# Substitutions in a minibinder against a DUF4864 protein

The target was a DUF4864 domain-containing protein from Opitutae.

Target sequence: MKRICRCLARSLPAVAASLMLALTACSSENSEAAKLKQLERNFRAANQAKTIDPMLALYHLEGAADNTVALLKNALSYELGLPIASIDFEPLSGAPEEQIDYVHDGVTFGPSLPPRYRMRVSYDLKDRFSSLFTIGISPDGNWRIVCAKPKSETLPAPISLSNAPF

Starting binder sequence: MSRYERLKRKLIELVRMLKYMPSGETAFGQRVEKELKEVIESGLEDEEAEERLADILKRFAPQFYQ

This is the structural model for those sequences.
């Protein structure tokens, strides 16, 4: 009885250390997955809010241009309260929209956060429209929806730098 | 350039911007694109077609209507 008790007592520190390491590793993986599920929950709750403010708060807007924010507010106002059928996270496809590789009025744009995943929100609508968001990790460690922001200062550009036919 | 063509070009660029600015292809952007295509596919460029384009812009992105 004393030898069994001593063996159990001696193994407790090693078991505790192994459990702490396993919990830490497990906690790191679960924390990322848990934060993605938290983004999904926040999106669903924001969709049911009375204003777009909760939904807008899911975006990383630091450095975004005023016209980008204005267009975003229009889109969010339209989509607020639409019946959600599903929310799915997908790997990046390599589509140009994911990197926001875009030039408008001589301004070069890019993503407000490094892209990591797409978030597909399917709506229960007759036309089966869906929204396909790009998400990244903000400096605060939370998943946020990416938007466009300027990469560089606007230069007085010759017309030839604006090659678009508009 | 005619008013029809100016409004059409603004809406084409708006649809393109809506793929990049807020996060890519959105239900909002798809709705704007659908309404724009319906006017273009009518084949008409008269005052009624101009007013349909202006109405799309006023409803979905009034800050770009000038």
């Amino acid at each position: 009885m004393k030898r069994i008790c001593r063996c159990l007592a001696r193994s407790l520190p090693a078991v505790a250390a192994s459990l702490m390491l396993a919990l830490t590793a497990c906690s790191s993986e679960n924390s990322e997955a848990a934060k993605l599920k938290q983004l999904e929950r926040n999106f669903r709750a924001a969709n049911q809010a009375k204003t777009i403010d909760p939904m807008l708060a899911l975006y990383h807007l630091e450095g975004a241009a005023d016209n980008t924010v204005a267009l975003l507010k229009n889109a969010l106002s339209y989509e607020l309260g639409l019946p959600i059928a599903s929310i799915d996270f997908e790997p990046l496809s390599g589509a140009p929209e994911e990197q926001i590789d875009y030039v408008h009025d001589g301004v070069t744009f890019g993503p407000s956060l490094p892209p990591r995943y797409r978030m597909r929100v399917s709506y229960d609508l007759k036309d089966r429209f869906s929204s396909l968001f790009t998400i990244g990790i903000s400096p605060d460690g939370n998943w946020r929806i990416v938007c466009a922001k300027p990469k560089s200062e606007t230069l007085p550009a010759p017309i030839s730098l604006s090659n678009a036919p508009f | 350039m005619s008013r029809y063509e100016r409004l059409k070009r603004k809406l084409i660029e708006l649809v393109r911007m809506l793929k990049y600015m807020p996060s890519g292809e959105t239900a909002f952007g798809q709705r704007v694109e659908k309404e724009l295509k319906e006017v273009i596919e009518s084949g008409l460029e008269d005052e009624e077609a101009e007013e349909r384009l202006a109405d799309i812009l006023k409803r979905f992105a009034p800050q770009f209507y000038q």

All structures, and all verdicts on whether binding rose, fell or held, came from computation rather than measurement.

## Trial 1: S23->G

The binder's loop residue S23 lay against target F133 and hydrogen-bonded through its backbone to target R118. Predicted affinity increased with glycine, and this design became the template, the best so far and the basis for further substitutions.

G23 kept the R118 bond and added a backbone bond to target T134. Losing the side chain probably let the loop settle closer to the target's strand.

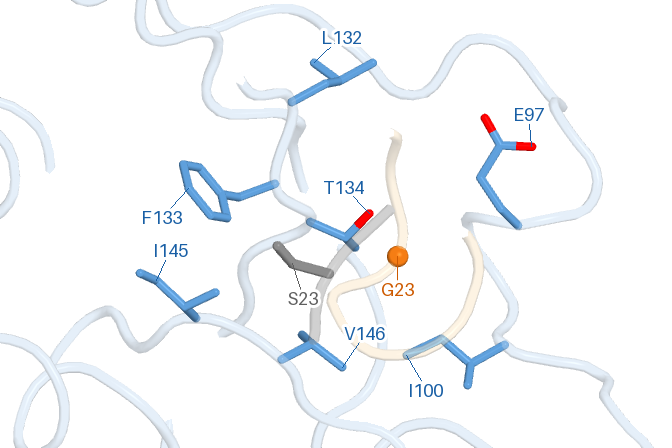
S23->G near target L132, F133 and T134, with the old side chain in gray, the new one in orange and target residues in blue. Throughout, dashed lines are the polar contacts of just the one model drawn; a bond that most other predictions lack is treated as absent in the text.

## Trial 2: G23->D

The template's G23 made backbone hydrogen bonds to target R118 and T134. With aspartate there, the modelled interaction got much weaker, so glycine stayed.

D23 lost both bonds and only grazed target L132, F133 and T134. A charged side chain seemed a poor fit where the backbone needed to approach closely.

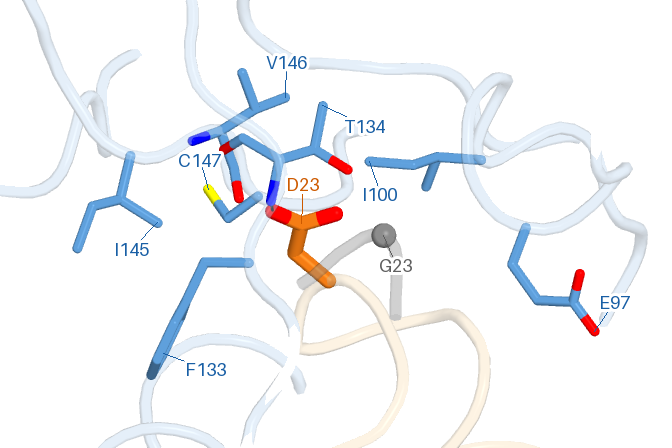
G23->D near target F133, T134 and V146.

## Trial 3: Y20->M and G24->P

Y20, in the binder's first helix, rested on target E97, I100, D101 and Y102, while loop residue G24 skimmed target E97, R118 and L132. Predicted affinity decreased sharply, and the pair was dropped.

M20 retained only Y102, and P24 pressed on E97. The backbone bonds from binder M21 to target A148 and from binder G23 to target R118 disappeared. Proline may have distorted the loop, though the smaller footprint at position 20 could also have contributed.

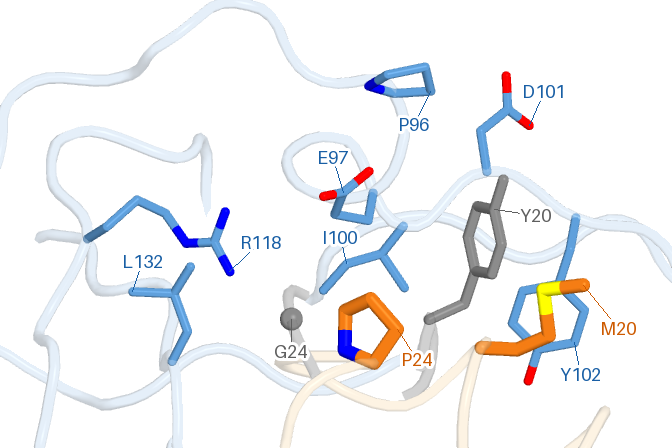
Y20->M and G24->P near target E97, I100, Y102 and R118.

## Trial 4: K10->R and M17->Y

In the first helix, binder K10 hardly reached target A164, and M17 contacted target H104 and F166. The modelled interaction was essentially unchanged, and so was the template.

R10 hydrogen-bonded to the backbone of target S162. Y17 hydrogen-bonded to target T68 and also touched L71, Y102, A148 and F166. Binder E13, however, lost its hold on target H104, perhaps cancelling these gains.

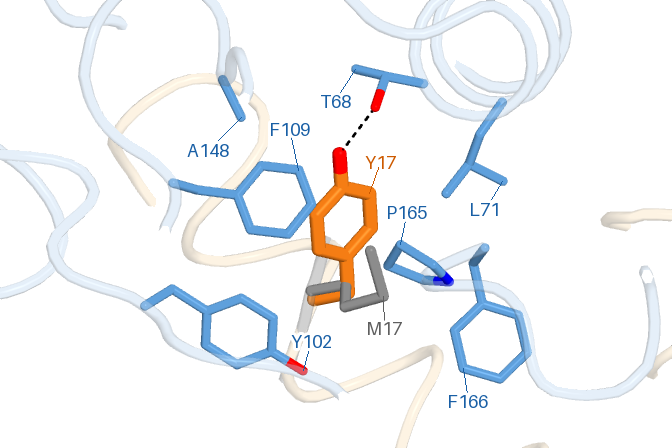
M17->Y near target T68, L71, Y102 and F166.

## Trial 5: F28->Y and F64->V

F28, in the binder's second helix, lay along target helix residues N74, A75, Y78 and E79, and F64, near the binder's end, touched target F166. Predicted affinity decreased, and neither substitution was kept.

Y28 preserved most of the old contacts, including a backbone bond to E79, but stopped packing against that residue. V64 had no lasting contact. Either the added hydroxyl or the lost ring could have been responsible.

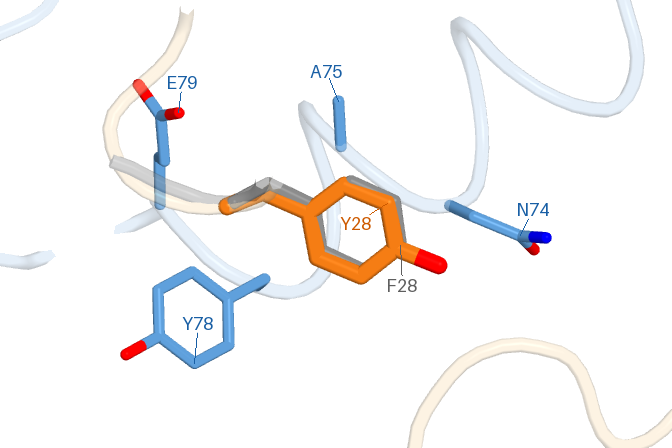
F28->Y near target N74, A75, Y78 and E79.

## Trial 6: L18->I and F28->V

Binder L18, in the first helix, touched target L71, while F28 covered the target helix from N74 to E79. The modelled interaction became far weaker, leaving the template as it was.

I18 lost steady contact, and V28 reached only A75 and Y78. The backbone bonds from binder positions 27 and 28 to target E79 vanished. Both new residues branch close to the backbone, which suits helices poorly and may have limited their reach.

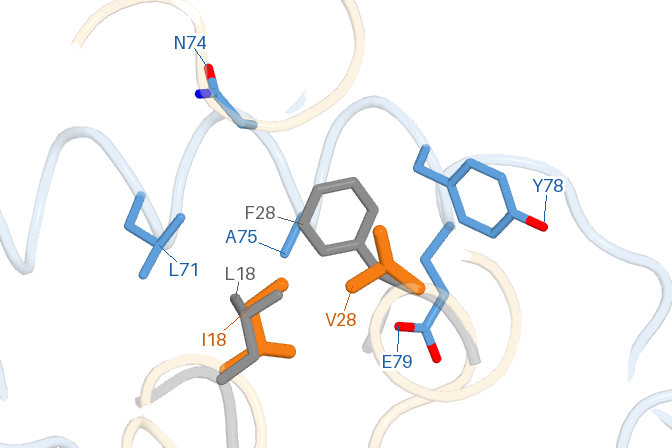
L18->I and F28->V near target L71, A75, Y78 and E79.

## Trial 7: M17->E

Binder M17 sat against target H104 and F166. Glutamate left predicted affinity about level and was not adopted.

E17 lay against target L71 and Y102, while binder E13 lost its hydrogen bond to H104. Together with the tyrosine variant, this suggested that position 17 accepted quite varied chemistry.

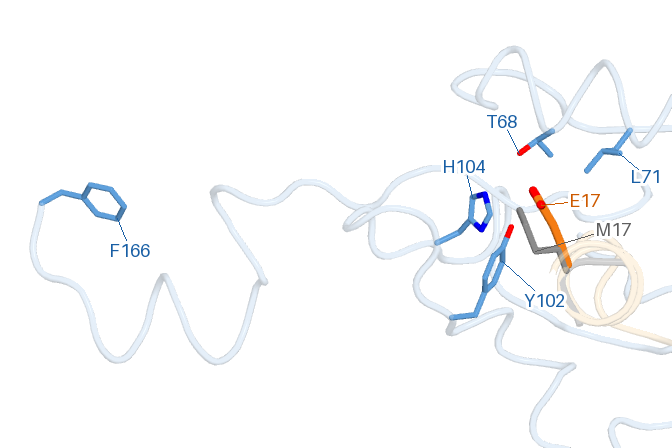
M17->E near target L71, Y102 and H104.

## Trial 8: A61->V

A61, in the binder's closing loop, only brushed target L71 and N74. The modelled interaction held steady with valine, so alanine remained.

V61 packed against N74, while binder M21 traded target L71 and L72 for F109 and A148. Contacts appeared to be redistributed without net benefit.

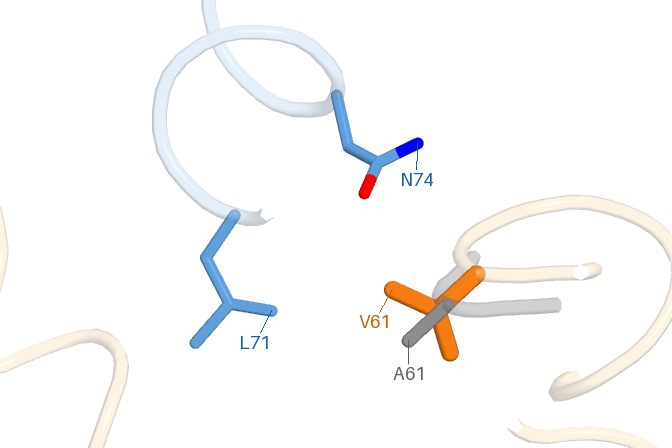
A61->V near target L71 and N74.

## Trial 9: R31->Q and E33->K

In the second helix, binder R31 leaned on target Y78, and E33 had no persistent target contact. The modelled interaction got stronger, and both substitutions entered the template.

Q31 still touched Y78, K33 stayed clear of the target, and binder P22 gained contact with target F133. These small shifts did not explain the gain, and neither substitution was tested alone.

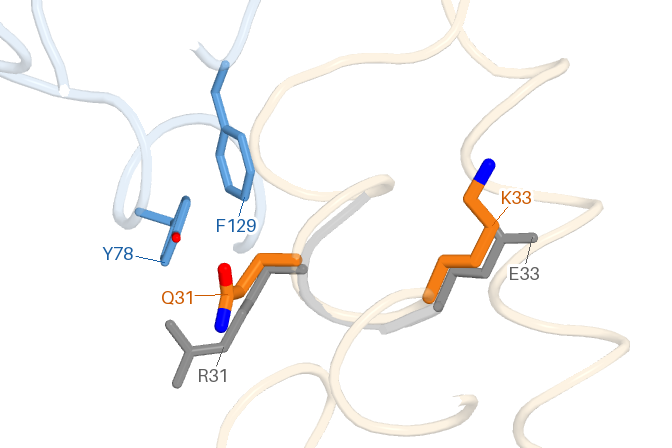
R31->Q and E33->K near target Y78 and F129.

## Trial 10: P22->L and F64->Y

P22, ending the binder's first helix, touched target F133 and made a backbone bond with target T134. Binder F64 now rested on target L71. Predicted affinity increased, and the pair was carried forward into the template.

L22 gave up the proline's contacts and packed against target L72, while Y64 stayed on L71. Binder M17 and M21 both gained target Y102, and M21 also reached H104. Leucine may have seated the helix better against this hydrophobic surface, but the tyrosine's share could not be separated.

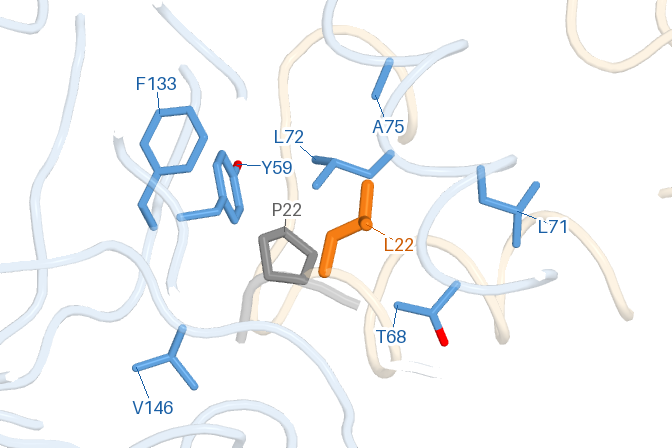
P22->L near target L71, L72 and F133.

## Trial 11: Y20->I and Q31->F

Binder Y20 spread over target P96, E97, D101 and Y102, and Q31 touched target Y78 and F129. Predicted affinity barely moved, and the template stood.

I20 kept only Y102, while F31 contacted the same aromatic pair as glutamine. Either the tyrosine's wider footprint was dispensable or the new ring at position 31 compensated for it.

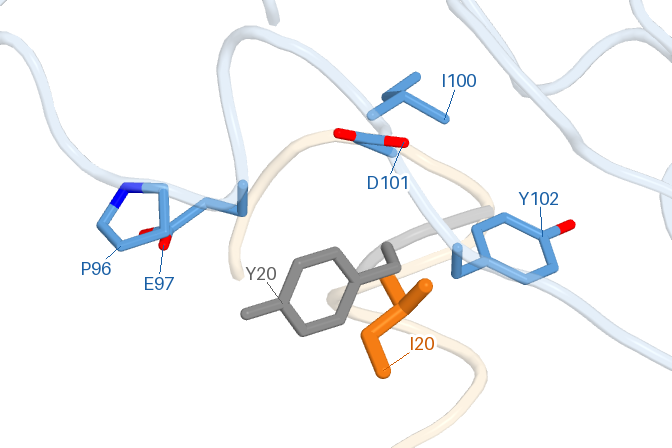
Y20->I near target P96, E97, D101 and Y102.

## Trial 12: L18->R

Binder L18 made a hydrophobic contact with target L71. Arginine weakened the modelled interaction and was discarded.

R18 scarcely touched L71, and neighbouring binder M17 lost target L71 and Y102. A long, charged side chain was probably a poor partner for the target's leucine.

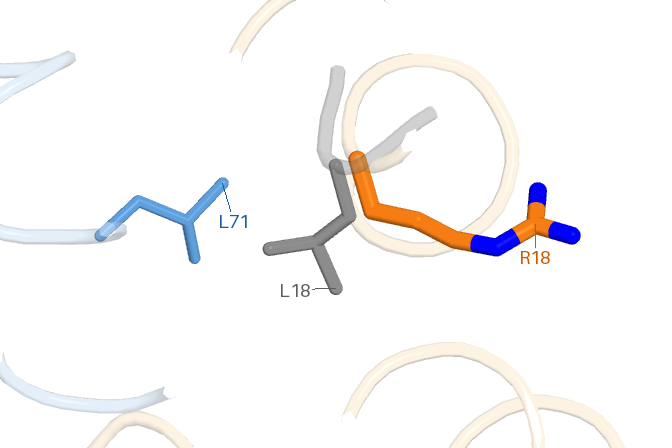
L18->R near target L71.

## Trial 13: K19->L

K19, in the binder's first helix, lay against target E97. With leucine, predicted affinity stayed much the same, and the template kept its lysine.

L19 also rested on E97, suggesting that the positive charge was not essential, although binder T26 and F28 lost hydrogen bonds to target E79.

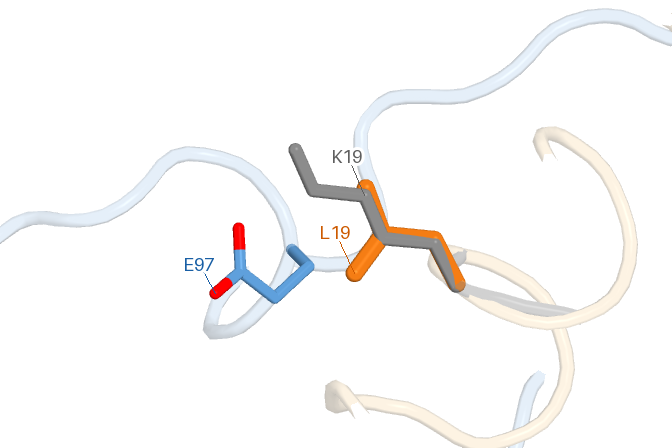
K19->L near target E97.

## Trial 14: M21->F and F28->M

Binder M21 nestled among target T68, Y102, H104, F109 and A148, with a backbone bond to A148. Binder F28 covered target N74, A75 and Y78. The modelled interaction showed no clear change, and the pair was set aside.

F21 kept all the methionine's contacts and added target N67. M28 preserved the packing but lost the backbone bond to target E79. Both sites seemed to accept another sizeable hydrophobic residue, at least in combination.

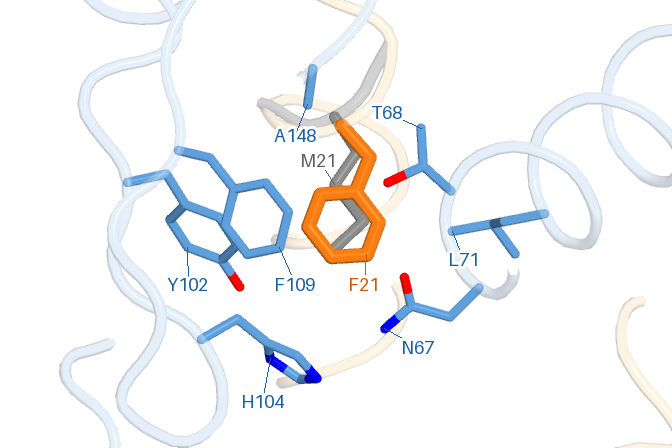
M21->F near target T68, Y102, H104, F109 and A148.

## Trial 15: L22->F and A61->F

Binder L22 touched target L72, and A61 was only just within reach of target N74. Predicted affinity was preserved, and the template went unchanged.

F22 spanned target L71, L72 and A75, and F61 also reached L71. Meanwhile, binder M17 lost L71 and E13 lost target H104, so the rings may have displaced as much contact as they added.

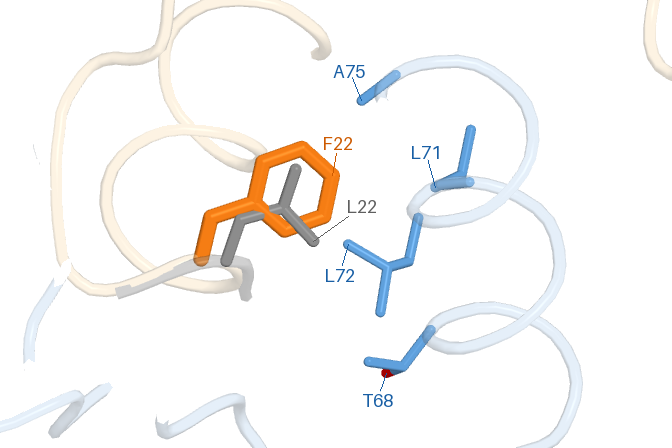
L22->F near target L71, L72 and A75.

## Trial 16: G24->L

The binder's G24 passed lightly by target E97, R118 and L132. Leucine caused a large decrease in predicted affinity and was not retained.

L24 packed against target E97, L132, F133 and T134, but binder T26 lost its hydrogen bond to target E79 and Q31 lost target F129. As the proline variant had hinted, the loop probably needed glycine's small size or backbone freedom more than extra contacts.

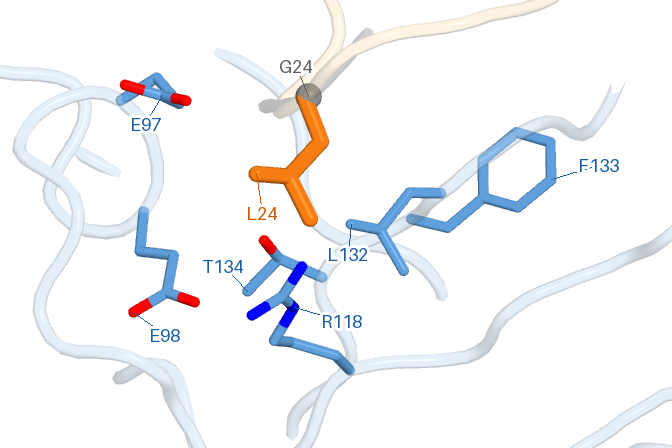
G24->L near target E97, L132, F133 and T134.

## Trial 17: F28->Q and Q31->A

Binder F28 lay on target N74, A75 and Y78, with Q31 beside it on target Y78 and F129. The modelled interaction got weaker, so both original residues stayed.

Q28 lost N74 and the backbone bond to target E79, and A31 made no stable contact. The pair likely left the surface around Y78 less well covered.

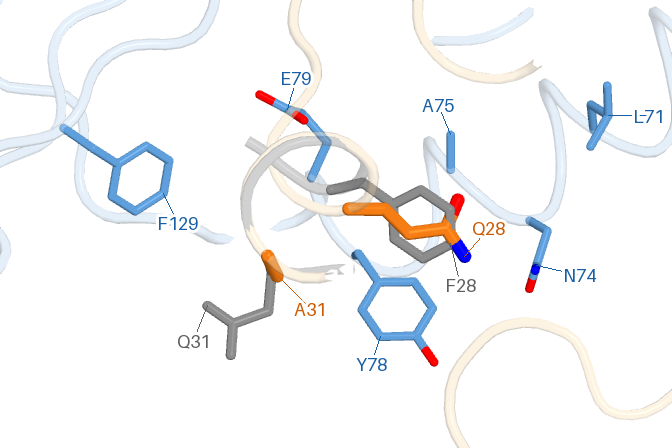
F28->Q and Q31->A near target N74, Y78, E79 and F129.

## Trial 18: Y20->D and A61->G

Binder Y20 contacted target P96, E97, D101 and Y102, while A61 grazed target N74. Predicted affinity decreased, and the pair was rejected.

D20 touched only Y102, and G61 formed a backbone bond to N74. Isoleucine at position 20 had shed the same contacts without a net penalty, so aspartate's charge near the acidic E97 and D101, or glycine's flexibility, seemed likelier causes.

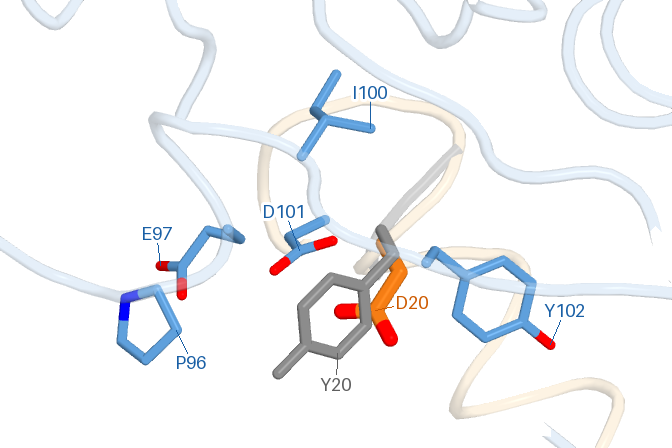
Y20->D near target E97, D101 and Y102.

## The resulting design

The best design overall came from trial 10 and carried P22->L, S23->G, R31->Q, E33->K and F64->Y. Its predicted affinity was far higher than the starting design's, and its interface was modelled with confidence.

Final binder sequence: MSRYERLKRKLIELVRMLKYMLGGETAFGQQVKKELKEVIESGLEDEEAEERLADILKRFAPQYYQ

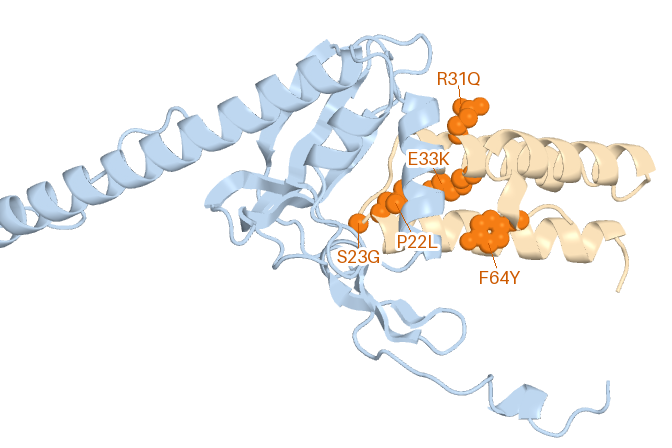
The final complex, with the target in pale blue, the binder in pale orange and side chains differing from the start as orange spheres.

## What the target wants from a binder

The predictions favored a binder loop that lay close to target residues S130 to T134 and held them largely through backbone hydrogen bonds. Glycine at binder positions 23 and 24 suited this arrangement best.

On either side, they favored hydrophobic cover: leucine at binder 18 for target L71, leucine or phenylalanine at 22 for target L72, and methionine or phenylalanine at 21 for the pocket around target Y102 and F109. Target A75 and Y78 were best served by phenylalanine, or possibly methionine, at binder 28, with glutamine or phenylalanine at 31. An aromatic residue at 64 also appeared useful, though much of this evidence came from paired substitutions. Binder positions 17, 19 and 61 were more permissive.

The predictions argued against aspartate at 23, bulk at 24 and arginine at 18. Less certainly, they disfavored proline at 24, small or polar residues at 28 and negative charge at 20.